# Designing a minibinder for a DUF61 family protein

How can a small protein grip a surface that mixes oily side chains with charges of both signs? Nonpolar groups gain from being covered, while charged and polar groups give up water at a cost unless they find a partner. This mostly helical site on a DUF61 family protein from a Nitrososphaeraceae archaeon poses that problem to a three-helix binder of 65 residues. Every structure and binding effect described here is computed, and none is measured.

Target: MPSDELQEIRRVFRGLQTLYQLHLPKINPALIDDLLIREQEEVEKHNNAPTSSPPFYMVEISTTKSADPEKMKNLIFKKTGLLPSVYENGTHYVANMRLTLELLKAISESEEGIVKVSGDYTGGIAGR

Starting binder: GPEFTEDQRLLINHAKLAVALVLSRPNISEENREAAEELARRAVELARSGGSYEDVDEVFDEAVQ

Structure prediction before any mutation:
């Protein structure tokens, strides 16, 4: 008889599609994958105990032209404590932040004009 | 440039992540770890060869039979 662990793989695999499609539709799936994989690796290193701050990412936010750049800057500042760099005539924002899936979801849902959120892990090395 | 389409890349990552999340659980036997790692290899190879989501899902279904 296969183990509960092997049966769980299929359930998790199917659950990831639902997560991306239904709950995180504005977030680039590659960012979600990278964040989840990195969080899982940290848990494994620390024997399943949370031990550190969320990983540090450079996050990119794209908006429609209808989004208000001052509103966007205030929103990002309120959630991260840092002002973003603004490009593309107020339709592209870059901010560094410690990132969780909860924060990603909150950002993506915070303004109707947001159409895509993406990003890259910075390694923390840039800060050290 | 990307060597895979966006859909292929997502499928590969989802298969890897599903196995990694299960392998992170406590008390996994070495036999089950090896079986899960083999499933990951099979699923990734299939996705890289142009297999669909359903093809990968079936690989994981075979693990429970």

Each mutant is made from the best design so far and compared with it. Edited positions always belong to the binder.

## 1. Positions 11, 17, 20 and 60

What happens with arginine in place of Leu11, phenylalanine in place of Leu17, methionine in place of Ala20 and histidine in place of Phe60?

Predicted affinity falls sharply, and no reliable complex emerges. Leu11 and Phe60 originally rest on the target's Phe13, Leu17 meets its Leu36 and Ile37, and Ala20 grazes its Gln40. Added polarity around that aromatic ring may be costly, as may the extra bulk, but the edits cannot be separated.

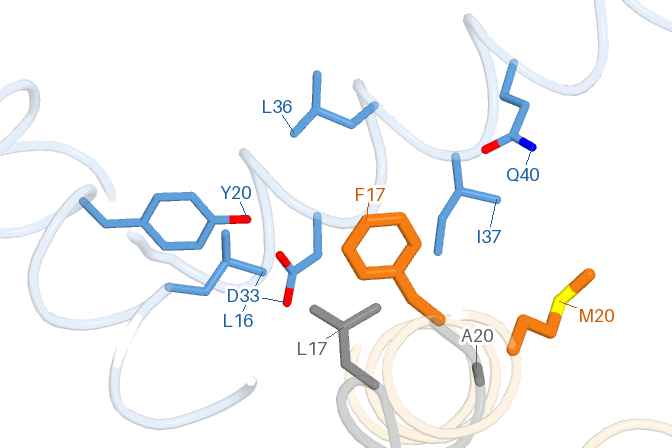
Phenylalanine in place of Leu17 and methionine in place of Ala20 near the target's Leu36, Ile37 and Gln40, with old side chains gray, new ones orange and target residues blue. Each close-up shows one of several predicted models, with close polar atoms joined by dashes; some don't hold up in repeat predictions, and the text doesn't count them.

## 2. Positions 22, 25, 28 and 53

How does the binder fare with isoleucine in place of Val22, serine in place of Arg25, leucine in place of Ile28 and isoleucine in place of Tyr53?

It ranks far lower, with no dependable pose. Val22 and Ile28 had covered the target's Glu5, Arg25 had paired with its Glu8, and Tyr53 had leaned on its Phe13. Serine cannot form that salt bridge and isoleucine offers no ring, so either loss could contribute.

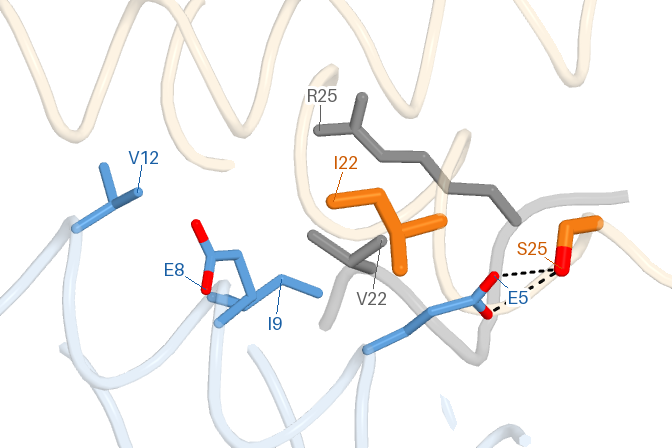
Isoleucine in place of Val22 and serine in place of Arg25, with the target's Glu5, Glu8, Ile9 and Val12.

## 3. Positions 60 and 63

What follows from methionine in place of Phe60 and threonine in place of Ala63?

The mutant ranks lower. In helix 3, methionine keeps the old ring's contacts with the target's Arg10 and Phe13 but misses its Ile9. Threonine, like alanine, only brushes the target's Leu6. Methionine's flexibility or threonine's weaker taste for helices could be responsible.

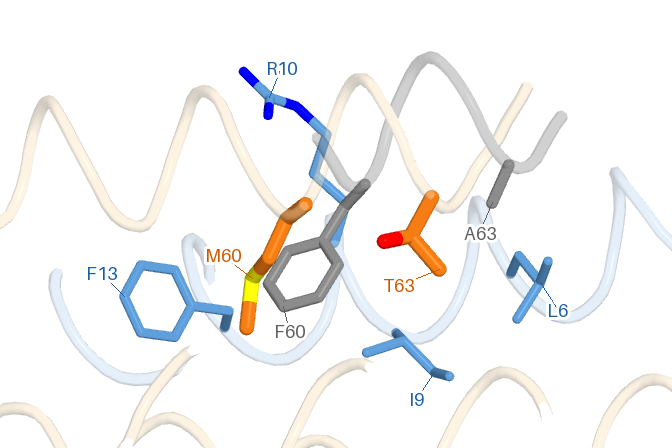
Methionine in place of Phe60 and threonine in place of Ala63, with the target's Leu6, Ile9, Arg10 and Phe13.

## 4. Position 64

What does isoleucine in place of Val64 do?

Predicted affinity holds about level, so valine stays. Both side chains, at the end of helix 3, touch the target's Pro2 and Gln7, and the extra carbon finds no new partner. Elsewhere, the binder's Arg25 stops packing against the target's Glu8, at no evident cost.

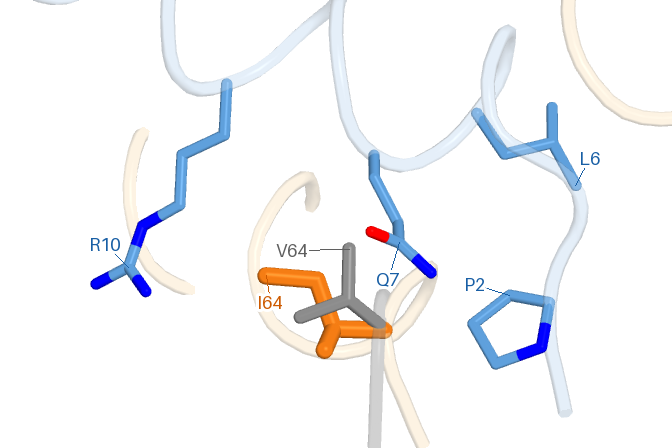
Isoleucine in place of Val64, with the target's Pro2, Leu6, Gln7 and Arg10.

## 5. Positions 13, 17, 18 and 39

What comes of methionine in place of Asn13, tyrosine in place of Leu17, lysine in place of Ala18 and phenylalanine in place of Leu39?

The ranking drops steeply, and the binder's placement becomes uncertain. Asn13 had hydrogen-bonded to the target's Asp33, which methionine's side chain cannot replicate. Little Ala18 had fitted against the target's Val12 and Phe13, an awkward spot for a long, charged lysine. The new rings may also crowd the interface.

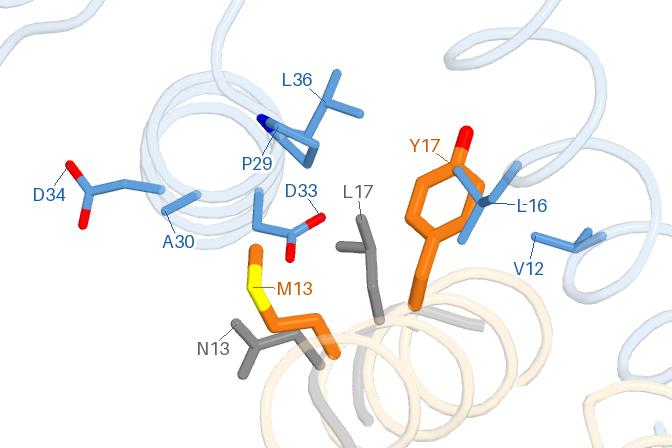
Tyrosine in place of Leu17 and methionine in place of Asn13, laid onto the earlier pose near the target's Leu16, Asp33 and Leu36.

## 6. Positions 24 and 39

What is the effect of valine in place of Ser24 and tyrosine in place of Leu39?

Predicted affinity falls a long way, leaving no trustworthy pose. Ser24 had only skimmed the target's Gln40, and Leu39 its Leu6 and Ile9, so these contacts explain little. A large ring in helix 2 might disturb the binder's own packing.

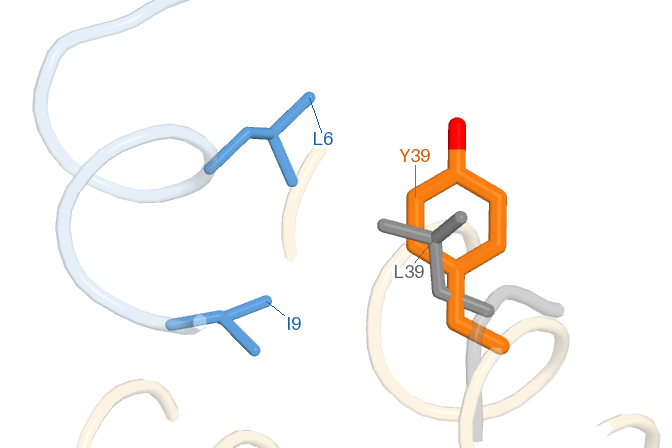
Tyrosine in place of Leu39, laid onto the earlier pose beside the target's Leu6 and Ile9.

## 7. Positions 13 and 17

Where do arginine in place of Asn13 and lysine in place of Leu17 leave the design?

It ranks much lower and cannot be placed with confidence. Positive charges might seem suited to the target's nearby Asp33, Asn13's partner. However, Leu17 had lain against the target's Leu36 and Ile37, where burying a lysine would probably be expensive.

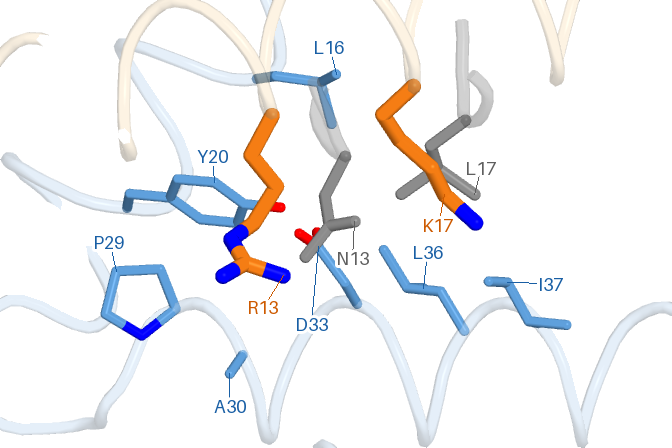
Lysine in place of Leu17 and arginine in place of Asn13, with the target's Asp33, Leu36 and Ile37.

## 8. Position 14

What happens with aspartate in place of His14?

Predicted affinity rises, and this mutant becomes the best design so far. From helix 1, aspartate keeps histidine's packing on the target's Phe13, Leu16 and Tyr20. It adds hydrogen bonds to the target's Gln17 and Tyr20, plus a backbone hydrogen bond with its Asp33. These apparently outweigh the repulsion expected so close to Asp33's negative charge.

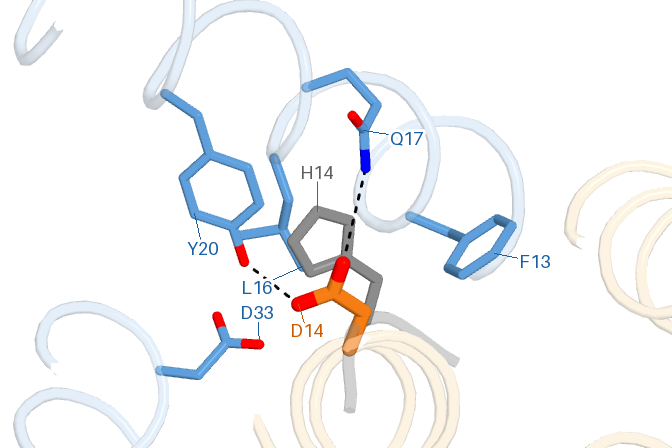
Aspartate in place of His14, with the target's Phe13, Leu16, Gln17, Tyr20 and Asp33.

## 9. Positions 13 and 60

How do lysine in place of Asn13 and aspartate in place of Phe60 perform?

The mutant ranks far lower, without a credible complex. Asn13 had been resting on the target's Asp33 and Ile37, and Phe60 on its Ile9, Arg10 and Phe13. Each new charge has an opposite one nearby, but probably also has nonpolar surface to contend with.

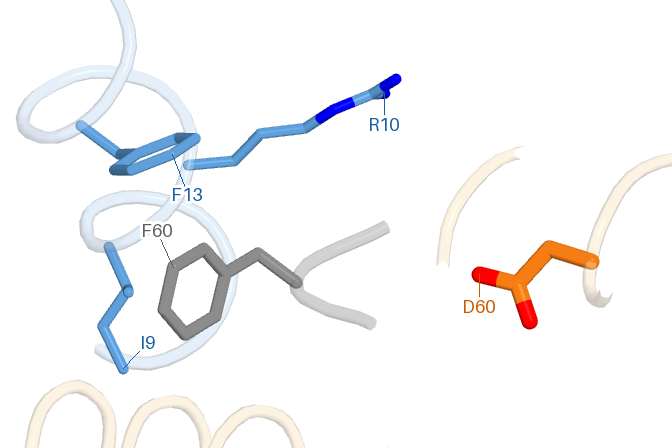
Aspartate in place of Phe60, laid onto the earlier pose by the target's Ile9, Arg10 and Phe13.

## 10. Position 17

What does glutamine in place of Leu17 do?

Predicted affinity falls heavily, and the pose is no longer reliable. Leucine had nestled among the target's Leu16, Leu36 and Ile37, whose side chains offer an amide no hydrogen bonds. This lone edit suggests that the patch needs a nonpolar partner.

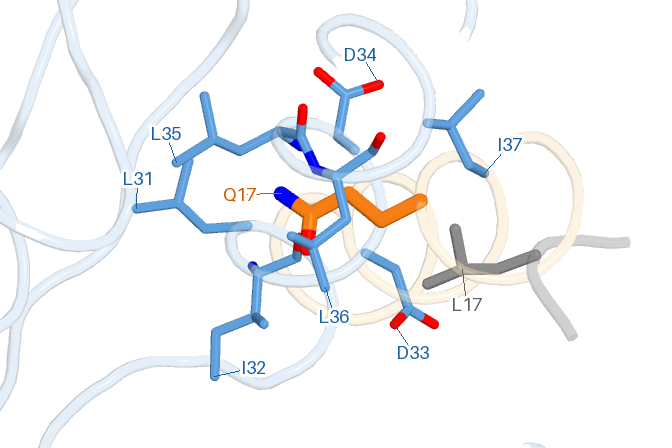
Glutamine in place of Leu17, laid onto the earlier pose near the target's Asp33, Leu36 and Ile37.

## 11. Positions 10 and 21

What results from aspartate in place of Leu10 and glutamine in place of Leu21?

The ranking is much lower, with no convincing pose. Leu10 had touched the target's Tyr20, Pro29 and Asp33, and Leu21 its Val12. Both edits make helix 1 less oily, and the aspartate may also be repelled by the target's Asp33.

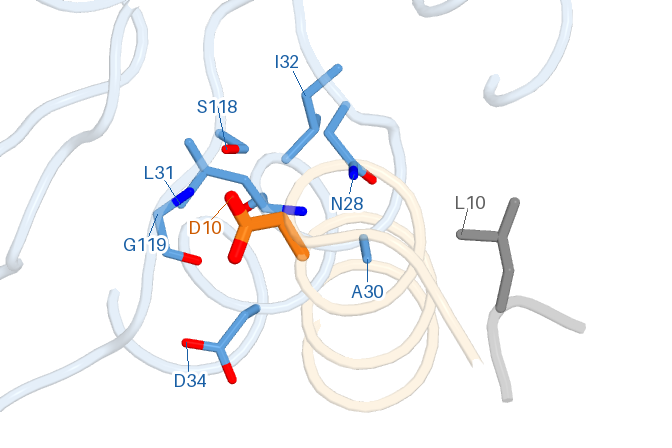
Aspartate in place of Leu10, laid onto the earlier pose near the target's Asn28, Ala30 and Asp34.

## 12. Positions 10, 14, 24 and 32

What about glutamate in place of Leu10, leucine in place of Asp14, aspartate in place of Ser24 and lysine in place of Asn32?

Predicted affinity falls. Glu10 gives up leucine's packing and just grazes the target's Pro29. Leu14 packs but loses aspartate's hydrogen bonds, while Asp24 approaches the like charge of the target's Glu44. Lys32 turns a hydrogen bond with the target's Glu5 into a salt bridge, apparently too little to compensate.

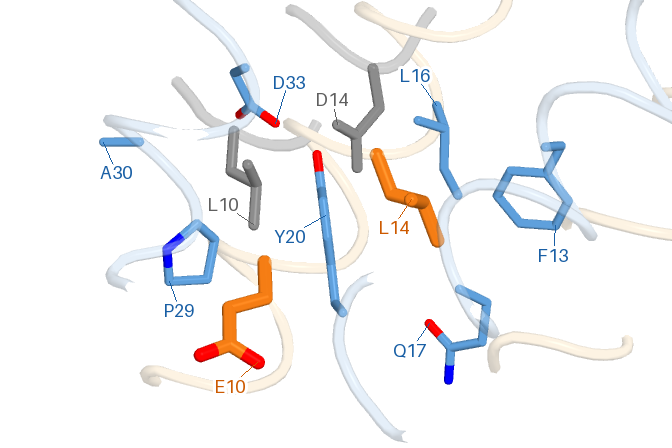
Leucine in place of Asp14 and glutamate in place of Leu10, with the target's Phe13, Gln17, Tyr20 and Pro29.

## 13. Position 64

How does isoleucine in place of Val64 fare alongside the binder's Asp14?

The ranking is essentially unchanged, and valine is kept. Either residue touches the target's Gln7, suggesting that this edge of the interface is indifferent to a little more bulk.

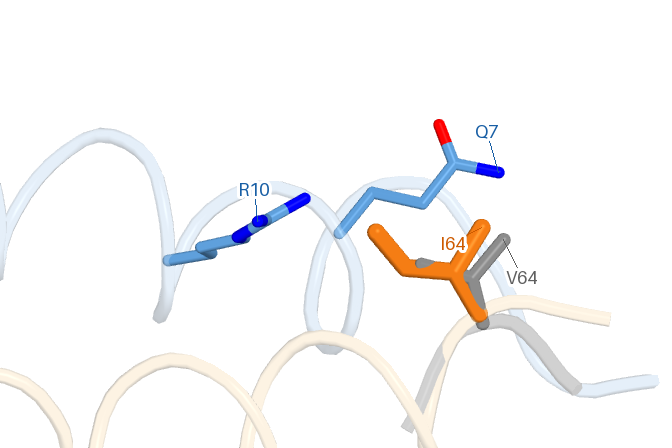
Isoleucine in place of Val64, with the target's Gln7 and Arg10.

## 14. Positions 11 and 25

What follows from methionine in place of Leu11 and lysine in place of Arg25?

This mutant ranks lower. Lysine forms a salt bridge with the target's Glu8, which arginine was hardly reaching, but methionine retains little of leucine's contact with the target's Phe13. That ring also loses the binder's Asp57 while gaining its Ala15. Poorer coverage of the ring may outweigh an exposed charge pair.

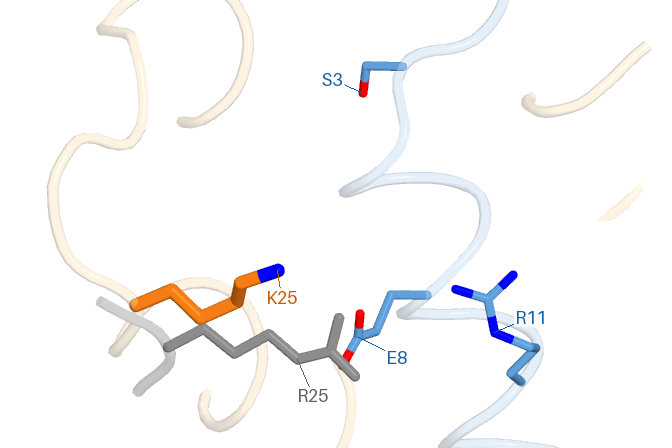
Lysine in place of Arg25, with the target's Ser3, Glu8 and Arg11.

## 15. Positions 17 and 21

What is the effect of isoleucine in place of Leu17 and histidine in place of Leu21?

Predicted affinity rises, and both edits are carried forward. Isoleucine keeps the nonpolar contacts with the target's Leu16, Leu36 and Ile37, adding packing on its Asp33 and a backbone hydrogen bond with its Gln40. Histidine covers the target's Val12 as leucine did, and the binder's Ala18 now reaches the target's Ile9. Helix 1 may sit more snugly, though neither edit can claim the gain alone.

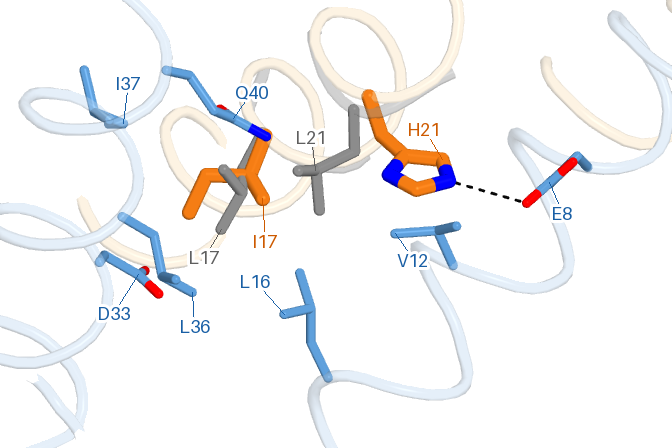
Isoleucine in place of Leu17 and histidine in place of Leu21, with the target's Val12, Leu16, Leu36, Ile37 and Gln40.

## 16. Position 53

What happens with phenylalanine in place of Tyr53?

The mutant ranks far lower and has no dependable pose. Tyrosine, in helix 3, had packed on the target's Phe13 and Gln17. Only a hydroxyl is removed, and it had no evident hydrogen bond to the target, so the contacts do not explain so large a drop.

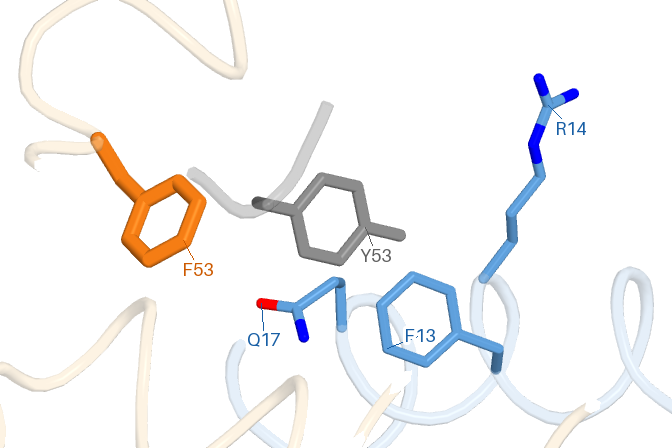
Phenylalanine in place of Tyr53, laid onto the earlier pose beside the target's Phe13, Arg14 and Gln17.

## 17. Position 60

What does isoleucine in place of Phe60 do?

Predicted affinity stays about the same, and phenylalanine remains. Isoleucine touches the target's Arg10 and Phe13 but leaves its Ile9, which the binder's Leu39 picks up. The binder's Asp57 loses its salt bridge to the target's Arg10, while its Asp61 gains one to the target's Arg14. Neighbors seem able to compensate for a smaller nonpolar residue, so losing Ile9 need not explain mutant 3.

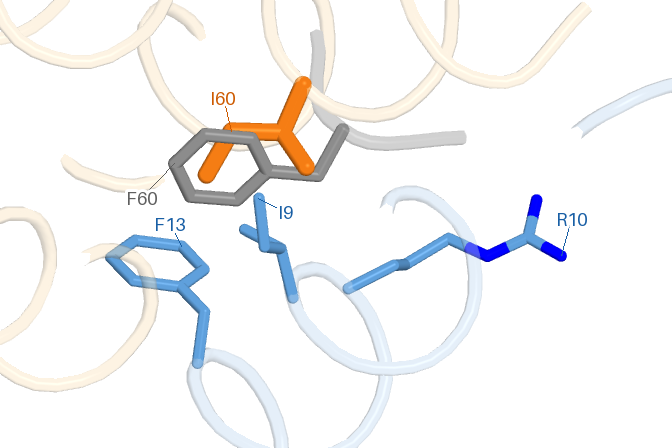
Isoleucine in place of Phe60, with the target's Ile9, Arg10 and Phe13.

## 18. Positions 14, 24, 28 and 35

What comes of asparagine in place of Asp14, glutamine in place of Ser24, methionine in place of Ile28 and lysine in place of Ala35?

The mutant ranks higher and takes over as the best design so far. Asn14 keeps the hydrogen bond to the target's Tyr20, loses the one to its Gln17 and removes the negative charge beside its Asp33. Where serine had no steady contact, Gln24 packs on the target's Gln40 and Val43 and hydrogen-bonds to Gln40's backbone. Met28 and Lys35 preserve contacts with the target's Glu5 and Leu6, respectively. Less repulsion and longer reach are plausible reasons, though neither is tested alone.

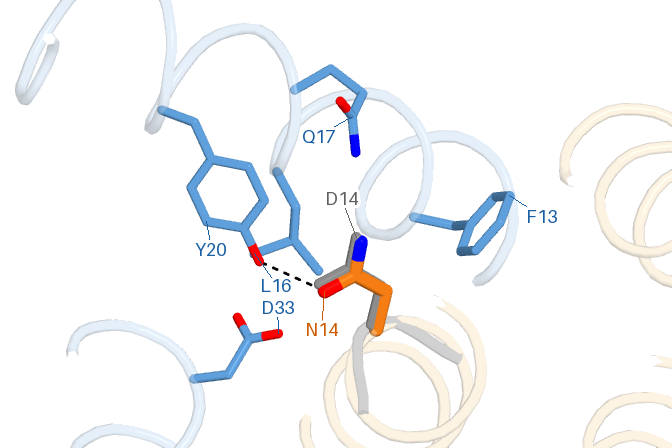
Asparagine in place of Asp14, with the target's Phe13, Leu16, Gln17, Tyr20 and Asp33.

## 19. Positions 15 and 64

How does the design respond to threonine in place of Ala15 and isoleucine in place of Val64?

Predicted affinity falls. Threonine, like alanine, only skims the target's Phe13, and the binder's Asp57 slips off that ring. Isoleucine keeps the target's Gln7 but loses its Pro2. Since isoleucine was neutral in earlier designs, suspicion rests more on threonine, whose branching may strain helix 1.

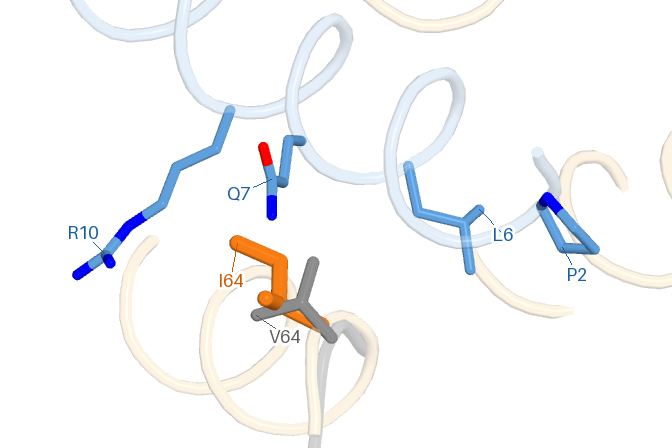
Isoleucine in place of Val64, with the target's Pro2, Leu6, Gln7 and Arg10.

## The resulting design

Mutant 18 is the best overall, ranking far higher than the start with a confidently predicted interface. It differs from the start by Asn14, Ile17, His21, Gln24, Met28 and Lys35.

Final binder: GPEFTEDQRLLINNAKIAVAHVLQRPNMSEENREKAEELARRAVELARSGGSYEDVDEVFDEAVQ

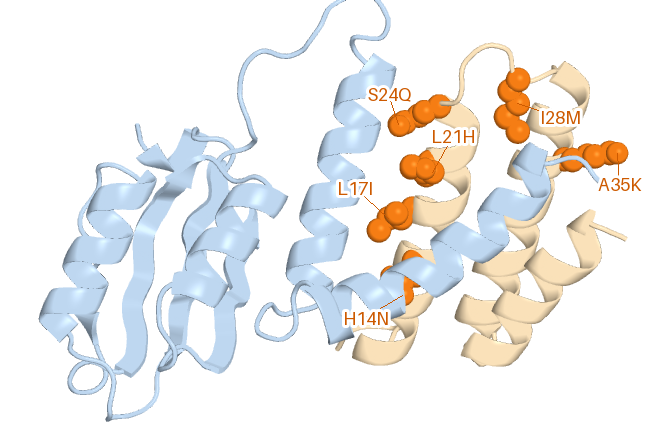
The whole final complex, with the target pale blue, the binder pale orange and side chains that differ from the start as orange spheres.

## What this target wants

The predictions favor close coverage of the target's Phe13, supplied chiefly by the binder's Leu11, small Ala18, Tyr53, Val56 and Phe60. Position 53 prefers tyrosine to phenylalanine, while position 60 also accepts isoleucine. The target's Leu16, Leu36 and Ile37 call for a branched nonpolar residue at binder position 17.

Among polar contacts, the predictions favor a short hydrogen-bonding residue at binder position 14, facing the target's Tyr20. The best design also uses Gln24 to reach the target's Gln40, and Asp57 and Asp61 to meet its Arg10, with Asp57 also pairing with its Arg14.

The clearest edits to avoid are glutamine in place of Leu17 and phenylalanine in place of Tyr53. Charges at binder positions 10, 11, 13, 17, 18 and 60, and rings at 17 and 39, appear only in lower-ranking mutants, though always alongside other edits. A new salt bridge is no guarantee of higher predicted affinity when packing is lost with it.